Designing a minibinder for Prochlorococcus phycocyanobilin:ferredoxin oxidoreductase

Target sequence: MESVFCIQSELNPLLLEAFELIKNRINSLNDLEPLYIDPMLSRIYRKQNEEKLFIINEFYQAKGFRKIHLEVAKLGKSLEILHCVFFPDPCYDLPIFGADLVVNSNNISAGIVDLSPVGKHLPDCLISQMRSLKVSKFTEPGKLPEWGFIFSPYVAFIRPVDFLEEKSFLELIDQYLSLLLSLLVKVKRDEINSLDAMCRLNYQKRYCLNQKRNDKTRGILTKFFGSSWADEYINKILFEC

Starting binder: MVIEFDDESSFEEYQELMAKEFFSDDDDDDDYGYIIFYAKRDKNGEYRYFARFFDNLEDYQRFYRSLFF

This is the structural model for those sequences.
Amino acid sequence: MESVFCIQSELNPLLLEAFELIKNRINSLNDLEPLYIDPMLSRIYRKQNEEKLFIINEFYQAKGFRKIHLEVAKLGKSLEILHCVFFPDPCYDLPIFGADLVVNSNNISAGIVDLSPVGKHLPDCLISQMRSLKVSKFTEPGKLPEWGFIFSPYVAFIRPVDFLEEKSFLELIDQYLSLLLSLLVKVKRDEINSLDAMCRLNYQKRYCLNQKRNDKTRGILTKFFGSSWADEYINKILFEC
Amino acid sequence: MVIEFDDESSFEEYQELMAKEFFSDDDDDDDYGYIIFYAKRDKNGEYRYFARFFDNLEDYQRFYRSLFF
């Protein structure tokens, strides 16, 4: 609670809104517990020449999810990042939820949100629900990188052009989380050694391997912390499967 | 400089205190350098909680890499 007050003074209100809607969905999960990875980098702060940089990491596990990572960062005077991934328990037939929000100065400069498959296709019931969503058109879609084949056909990668598109993107984040949690209620847990669970875990490993190819994330982190730091952070904190 | 905390509760309390100080406007002429709040498992599998302070990027980077070896 009190950390949220300190963060509110340093973060764009839209990024904070996204953080709070995701946090509310996390807090609604059954069997929610903090997840302690090793090493756990809870917070990184830097202040130099009146420039404040921070990265704050939260990790959770819950029924249906082996790892949930929620990260907020402020890097330099104007760059703010929200990153969130829900890695499902592979015994549940659930996609990977991923959301990233980049704020530059006062506006969301880019956003991506997806329910990424852990098989050849998303489950049929999820596809039906995603097709029925009324999604506002976004004027300027982003271009997926060559490793973007890990995302579903319903990935939204966008550069909002105004406040209405910014709010629409936040609504889409919440809609995808709502679909994910509704699916969790419906799916049955498979046996831990089943071929289906093993296959889904391999798709999650493939997702992490390809996410490590993100040159834009690596470039940003390298600028502020150096290339060796960036490599370790990407490999061990962001995308360790 | 390194601080080790007795338990998770004291680690969280110190993080909250430092967040309030870090976001305060009254330390304009002092640089913190880098502060890392981290936890690591000991040989018994128990987490130990730390705050570590660095004056410059080079020392911070050297320590940061050591966390993963």
């Amino acid at each position: 609670m009190e950390s949220v007050f300190c963060i509110q003074s340093e973060l764009n209100p839209l990024l904070l809104e996204a953080f709070e809607l995701i946090k509310n969905r996390i807090n609604s999960l059954n069997d929610l517990e903090p997840l302690y990875i090793d090493p756990m980098l809870s917070r990184i702060y830097r202040k130099q020449n009146e420039e404040k940089l921070f990265i704050i990491n939260e990790f959770y596990q819950a029924k249906g999810f082996r790892k949930i990572h929620l990260e907020v960062a402020k890097l330099g005077k104007s760059l703010e990042i929200l990153h969130c991934v829900f890695f499902p328990d592979p015994c549940y037939d659930l996609p990977i939820f991923g959301a990233d929000l980049v704020v530059n100065s006062n506006n969301i400069s880019a956003g991506i949100v997806d329910l990424s498959p852990v098989g050849k296709h998303l489950p049929d019931c999820l596809i039906s629900q995603m097709r029925s969503l009324k999604v506002s058109k976004f004027t300027e879609p982003g271009k997926l990188p060559e490793w973007g084949f890990i995302f579903s056909p319903y990935v939204a990668f966008i550069r909002p052009v105004d406040f209405l598109e910014e709010k629409s993107f936040l609504e889409l984040i919440d809609q995808y989380l709502s679909l994910l949690l509704s699916l969790l209620v419906k799916v049955k847990r498979d046996e831990i050694n089943s071929l289906d669970a093993m296959c889904r875990l391999n798709y999650q490993k493939r997702y992490c391997l390809n996410q490590k190819r993100n040159d834009k994330t690596r470039g940003i982190l390298t600028k502020f912390f150096g290339s060796s730091w960036a490599d370790e952070y990407i490999n061990k904190i962001l995308f360790e499967c | 400089m390194v601080i080790e905390f007795d338990d998770e509760s004291s680690f969280e309390e110190y993080q909250e205190l430092m967040a309030k100080e870090f976001f305060s406007d009254d330390d304009d002429d002092d640089d913190y350098g880098y502060i890392i709040f981290y936890a690591k498992r000991d040989k018994n599998g128990e987490y130990r909680y730390f705050a570590r302070f660095f004056d410059n990027l080079e020392d911070y980077q050297r320590f940061y890499r050591s966390l993963f070896f």

All structures and outcomes here are model predictions rather than laboratory measurements.

1. Is the starting binder improved by Y47W? Its strand residue Tyr47 lies against target Tyr36 and hydrogen-bonds to the backbone of Tyr36 and Ile37. Prediction: It appears so. Trp47 gives up those bonds but spans the target loop from Tyr36 to Asp38, suggesting that broad coverage matters more here. This variant becomes the template, the best design so far.

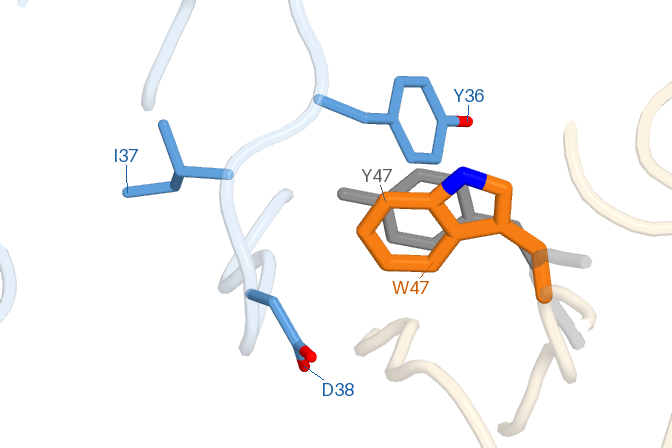
Y47W beside target Tyr36, Ile37 and Asp38, with the old side chain gray, the new one orange and target residues blue. Here and below, any dashes link polar atoms that lie close in one sampled model; the text counts only contacts that most of the models share.

2. What do F23L and S24A mean for target engagement? Phe23, in the binder's first helix, touches target Cys6, Ile7, Glu10, Tyr45 and Phe54, while the backbone of loop residue Ser24 bonds to target Lys52. Prediction: Probably much weaker engagement. The variant cannot be placed reliably on the target, so any explanation is tentative, but leucine may be too small for this site.

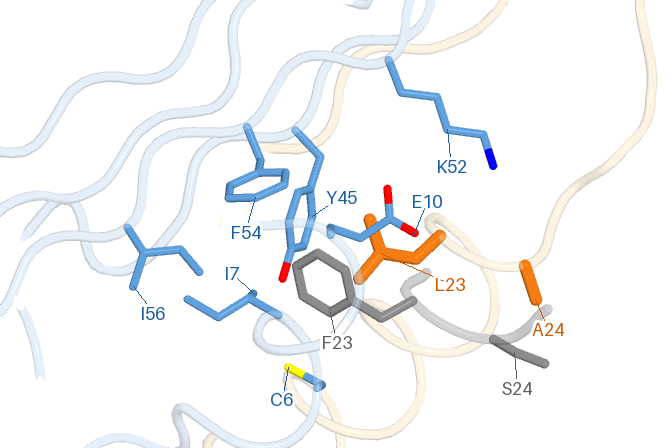
F23L and S24A near target Cys6, Tyr45, Lys52 and Phe54.

3. Do Y34F and Y60F do anything to binding at all? The binder's strand residue Tyr34 hydrogen-bonds to target Arg46. Tyr60, in its second helix, contacts target Phe225 and hydrogen-bonds to Trp229. Prediction: Yes, they strengthen it greatly. Phe34 keeps Arg46 and reaches Phe225, while Phe60 meets Ile44, Phe225 and Trp229. This nonpolar patch probably suits rings without hydroxyls, though neither mutation is isolated. Both enter the template.

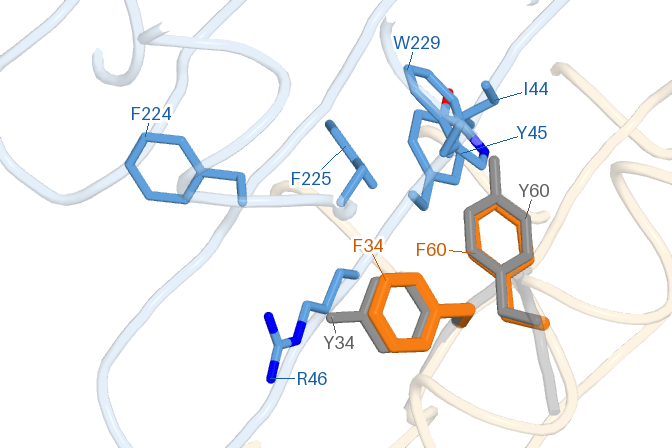
Y34F and Y60F among target Ile44, Arg46, Phe225 and Trp229.

4. With F23L and S24A, does the updated template bind more tightly? Here Phe23 touches target Ile7, Glu10 and Phe54, and Ser24 again bonds to Lys52. Prediction: No; binding is far weaker. Leu23 retains Ile7 and makes a backbone bond to Lys52, but Ala24 only grazes Lys47. Binder Phe22 also loses target Phe54, so the end of the helix seems less well anchored.

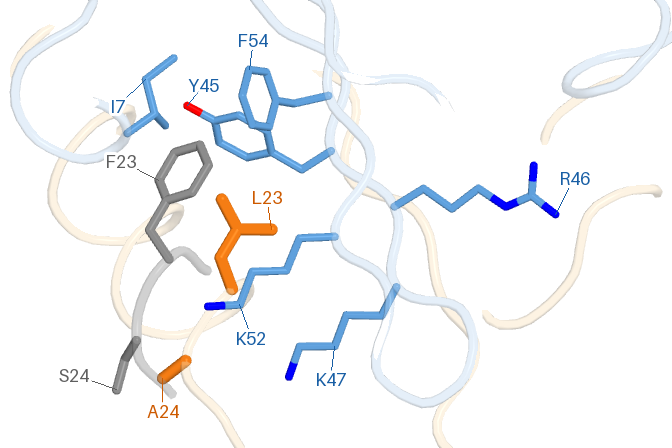
F23L and S24A near target Ile7, Lys47, Lys52 and Phe54, with the old binder overlaid on the new pose.

5. Is the binder improved by L57F and F68I, both in its second helix? Leu57 brushes target Phe224 and Phe225; Phe68 contacts Pro39, Glu232, Lys236 and Ile237. Prediction: It appears not; binding worsens sharply. Phe57 settles against Phe225, but binder Phe34 loses that partner, and Ile68 misses Ile237. Competition for Phe225 or the shorter reach of isoleucine could be responsible.

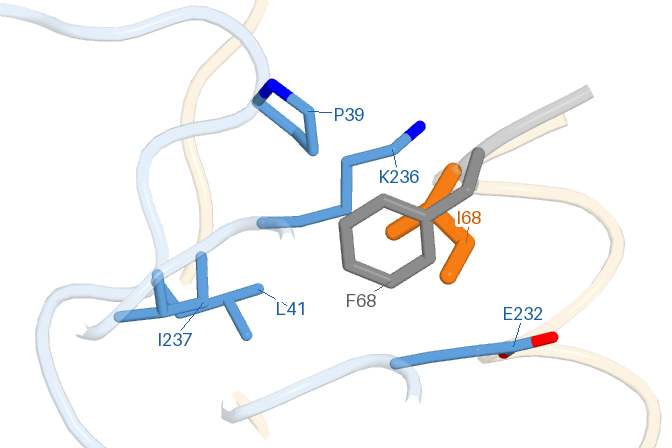
F68I beside target Pro39, Glu232, Lys236 and Ile237.

6. How do Q15A and Y32F affect engagement? Gln15, in the binder's first helix, hydrogen-bonds to target Ser42 and Arg43, and loop residue Tyr32 pairs its backbone with target Lys47. Prediction: Probably weaker engagement. Ala15 still touches Arg43 but cannot hydrogen-bond through its side chain, and Phe32 hardly reaches Lys47. Either loss could loosen the hold on this target strand.

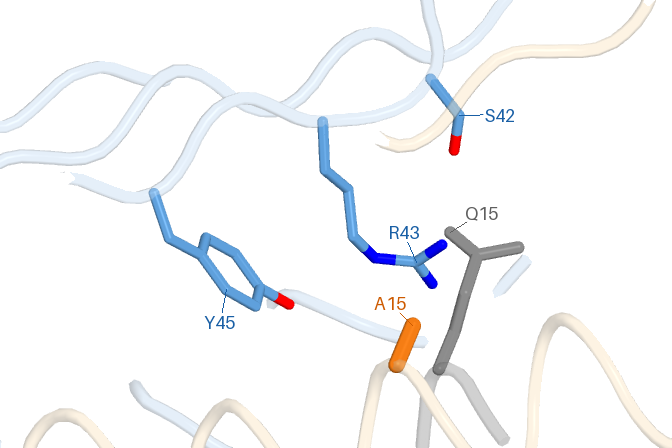
Q15A facing target Ser42, Arg43 and Tyr45.

7. Do A19F and Y64F change binding at all? In the binder's first helix, Ala19 scarcely reaches target Arg43 and Tyr45. In its second, Tyr64 contacts target Leu41 and Trp229 and bonds to the Tyr233 backbone. Prediction: Yes, they strengthen it. Phe19 meets Cys6, Glu10, Tyr45, Phe54 and Ile56, apparently filling space between a target helix and sheet. Phe64 trades its hydrogen bond for contact with Glu232 and Tyr233. Both are kept, and either may contribute.

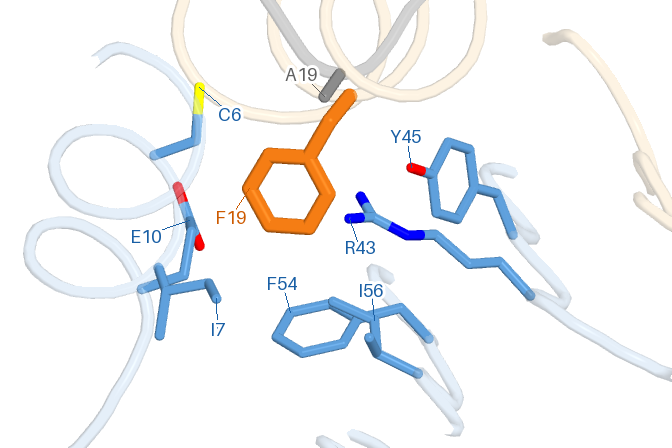
A19F among target Cys6, Glu10, Tyr45, Phe54 and Ile56.

8. Does the F37E variant bind more tightly than the template? The binder's strand residue Phe37 pairs its backbone with target Ser42 and Arg43 and rests against Arg43 and Tyr45. Prediction: No; binding is weaker. Glu37 keeps the same partners but forms no salt bridge with Arg43. A charged group is probably a poor substitute for a ring against these side chains.

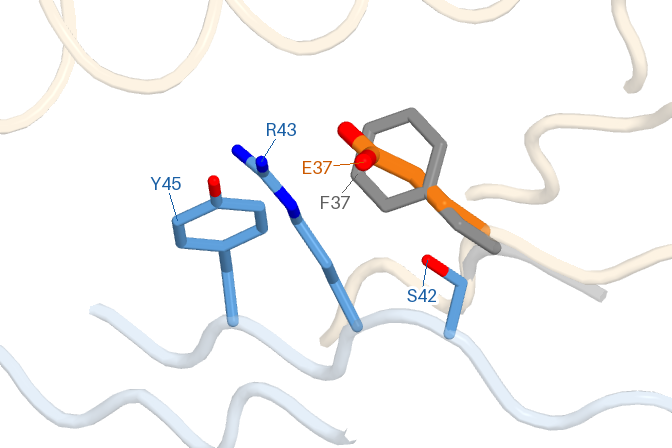
F37E beside target Ser42, Arg43 and Tyr45.

9. Is the binder improved by Q15E and F37W? Gln15 bonds to target Ser42, Arg43 and Tyr45, and Phe37 lies against the latter two. Prediction: It appears not; binding worsens greatly. Glu15 gains a salt bridge to Arg43 as binder Glu16 loses its own. Trp37 keeps the old contacts, but binder Met18 loses Tyr45. The extra acid may be redundant, or the larger ring may crowd its neighbors.

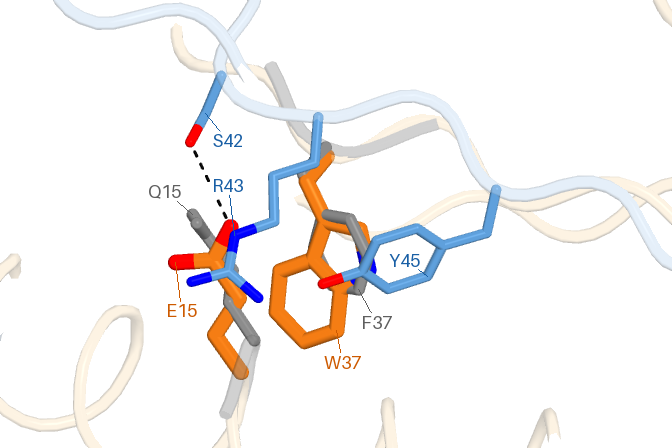
Q15E and F37W beside target Ser42, Arg43 and Tyr45.

10. What follows for engagement from E16D, K20Q and F68W? In the binder's first helix, Glu16 touches target Ser3 and forms a salt bridge with Arg43, while Lys20 touches Cys6 and forms one with Glu2. Phe68 contacts target Pro39, Lys236 and Ile237. Prediction: Probably little change. Asp16 retains its salt bridge, Gln20 makes no lasting contact, and Trp68 keeps the same partners. The lost contacts may be dispensable, unless effects cancel. The template stays.

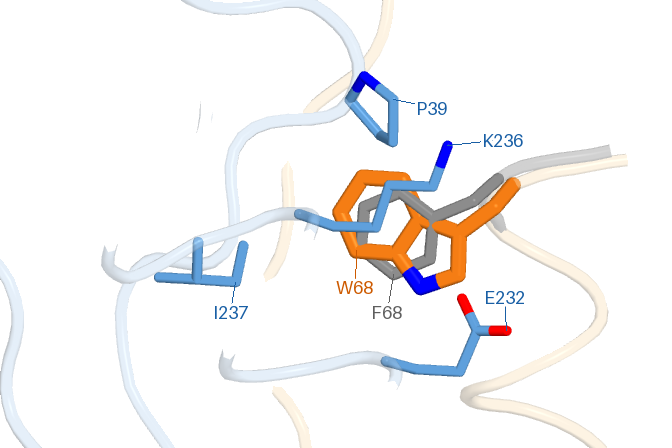
F68W beside target Pro39, Lys236 and Ile237.

11. Do F11W, G33E and R41K do anything to binding? The binder's helix residue Phe11 touches target Ser42. On its strand, Gly33 pairs with the target Lys47 backbone, and Arg41 contacts target Asp38, bonding through the backbone. Prediction: Yes, they strengthen it. Trp11 adds Met40, Glu33 adds Gln48 and a salt bridge to Arg46, and Lys41 preserves the old contacts. The larger ring and the charge pair are plausible contributors. All three join the template.

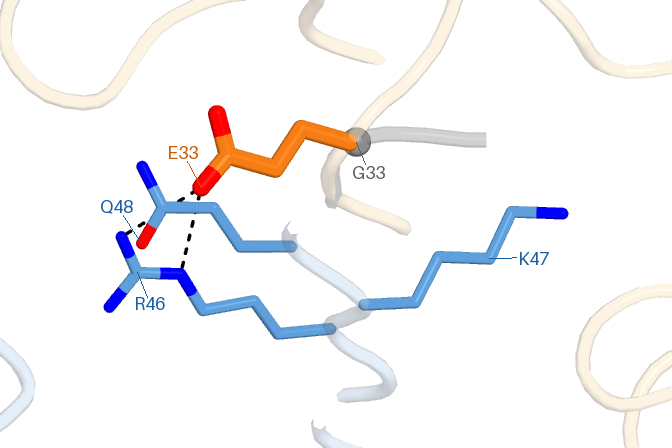
G33E beside target Arg46, Lys47 and Gln48.

12. Does a variant with F37L and F68Y bind more tightly? Phe37 rests against target Arg43 and Tyr45, and Phe68 against Pro39, Lys236 and Ile237. Prediction: No; binding is weaker. Both replacements keep their partners, and Tyr68 adds a hydrogen bond to the Pro39 backbone. These contacts do not explain the decline, although leucine may cover Tyr45 less well than a flat ring.

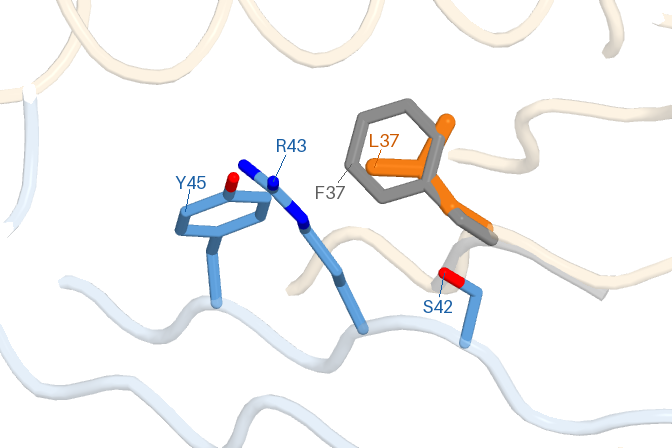
F37L beside target Ser42, Arg43 and Tyr45.

13. Is the binder improved by K41L? Its Lys41 touches target Asp38 and bonds to it through the backbone. Prediction: It appears not; binding is essentially unchanged. Leu41 preserves both interactions, suggesting that positive charge is unnecessary here. The template keeps lysine.

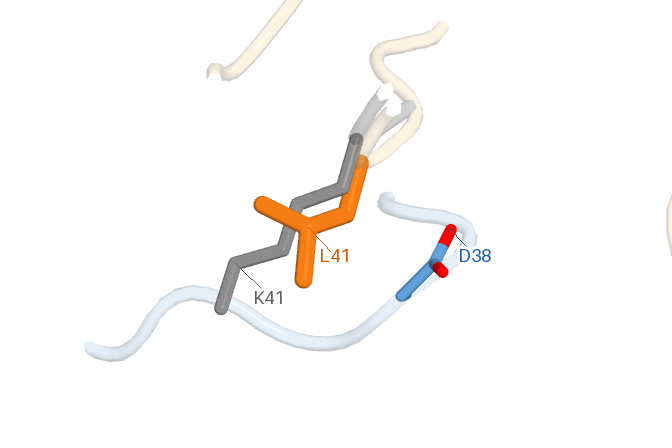
K41L beside target Asp38.

14. How do F19M, Y38F and F60Y affect engagement? Phe19 contacts target Cys6, Glu10, Tyr45 and Phe54; the binder's strand residue Tyr38 grazes target Met40; and Phe60 meets target Ile44, Phe225 and Trp229. Prediction: Probably much weaker engagement. Met19 gains other neighbors but loses Glu10 and Phe54, and Phe38 remains marginal. Tyr60 regains its Trp229 hydrogen bond but loses Ile44. Poorer nonpolar contact at either 19 or 60 could account for this.

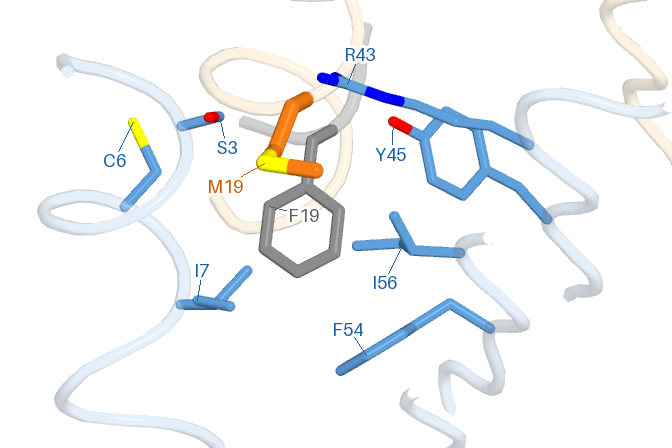
F19M among target Cys6, Ile7, Tyr45, Phe54 and Ile56.

15. Do Q15A, F23L and F37E alter binding at all? Gln15 bonds to target Ser42, Arg43 and Tyr45; Phe23 touches target Tyr45, Arg46, Lys47, Lys52 and Phe54; and Phe37 covers Arg43 and Tyr45. Prediction: Yes, they weaken it. Ala15 holds only Arg43, Leu23 shifts toward Cys6 and Glu10 while keeping Phe54, and Glu37 leaves Tyr45. All three thus abandon Tyr45, a possible cause, though F37E was already unfavorable alone.

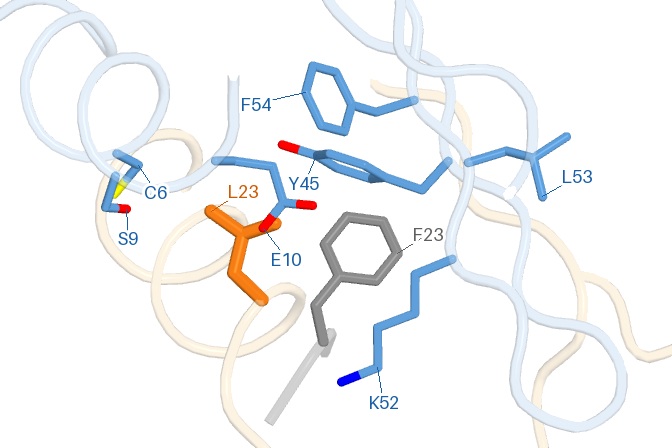
F23L near target Cys6, Glu10, Tyr45 and Phe54.

16. With F19M and F34D, does the variant bind more tightly than the template? Phe19 spans target Cys6, Glu10, Tyr45 and Phe54, and Phe34 touches target Arg46 and Phe225. Prediction: No; binding is weaker. Met19 keeps only Tyr45 and Phe54. Asp34 forms a salt bridge with Arg46 but loses Phe225, and the new charge pair apparently cannot repay the contacts of the two rings.

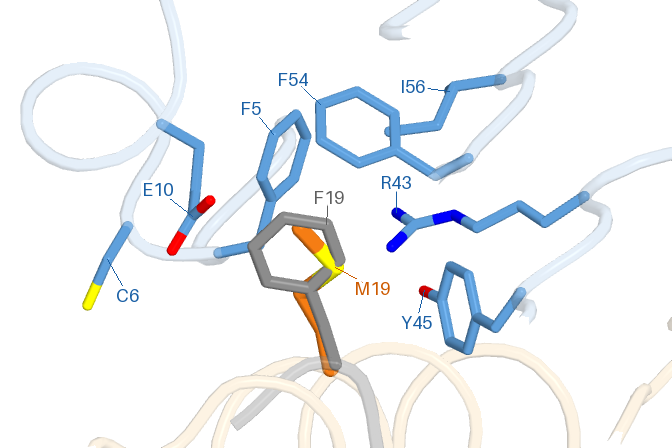
F19M among target Cys6, Glu10, Tyr45 and Phe54.

The best design is variant 11, carrying F11W, A19F, G33E, Y34F, R41K, Y47W, Y60F and Y64F. It is predicted to bind far better than the starting binder, with a confidently modelled interface.

Final binder: MVIEFDDESSWEEYQELMFKEFFSDDDDDDDYEFIIFYAKKDKNGEWRYFARFFDNLEDFQRFFRSLFF

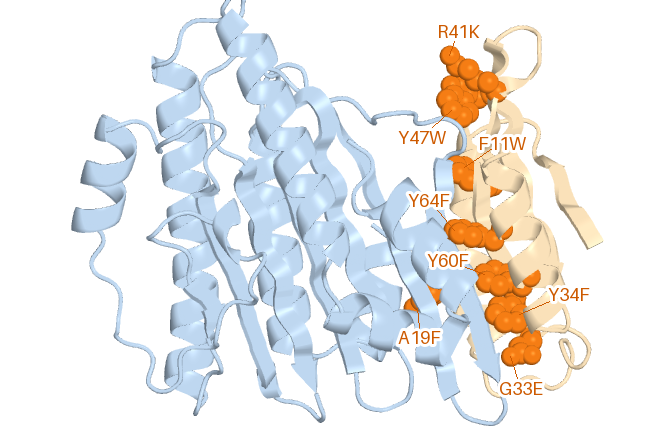
The final complex, with the target pale blue, the binder pale orange and side chains that differ from the start as orange spheres.

The predictions favor a binder strand, residues 33 to 39, paired with the target backbone from Met40 to Lys47 and flanked by aromatic side chains. On one side, binder Phe19, Phe23 and Phe37 surround target Tyr45. On the other, binder Phe34, Phe60 and Phe64 cover the patch formed by target Leu41, Ile44, Phe225 and Trp229. Tryptophan suits binder position 47, against the target Tyr36 loop, and probably position 11, while 68 appears to want a ring reaching target Ile237. Favored polar residues are binder Gln15 and an acid at 16 facing target Arg43, with Glu33 facing Arg46. Position 41 is tolerant.

The predictions argue against replacing these rings with aliphatic or acidic side chains, enlarging Phe37, or restoring the hydroxyl at 60 merely to gain a hydrogen bond. Only positions 37, 41 and 47 are changed singly, so the other preferences are inferred from combinations.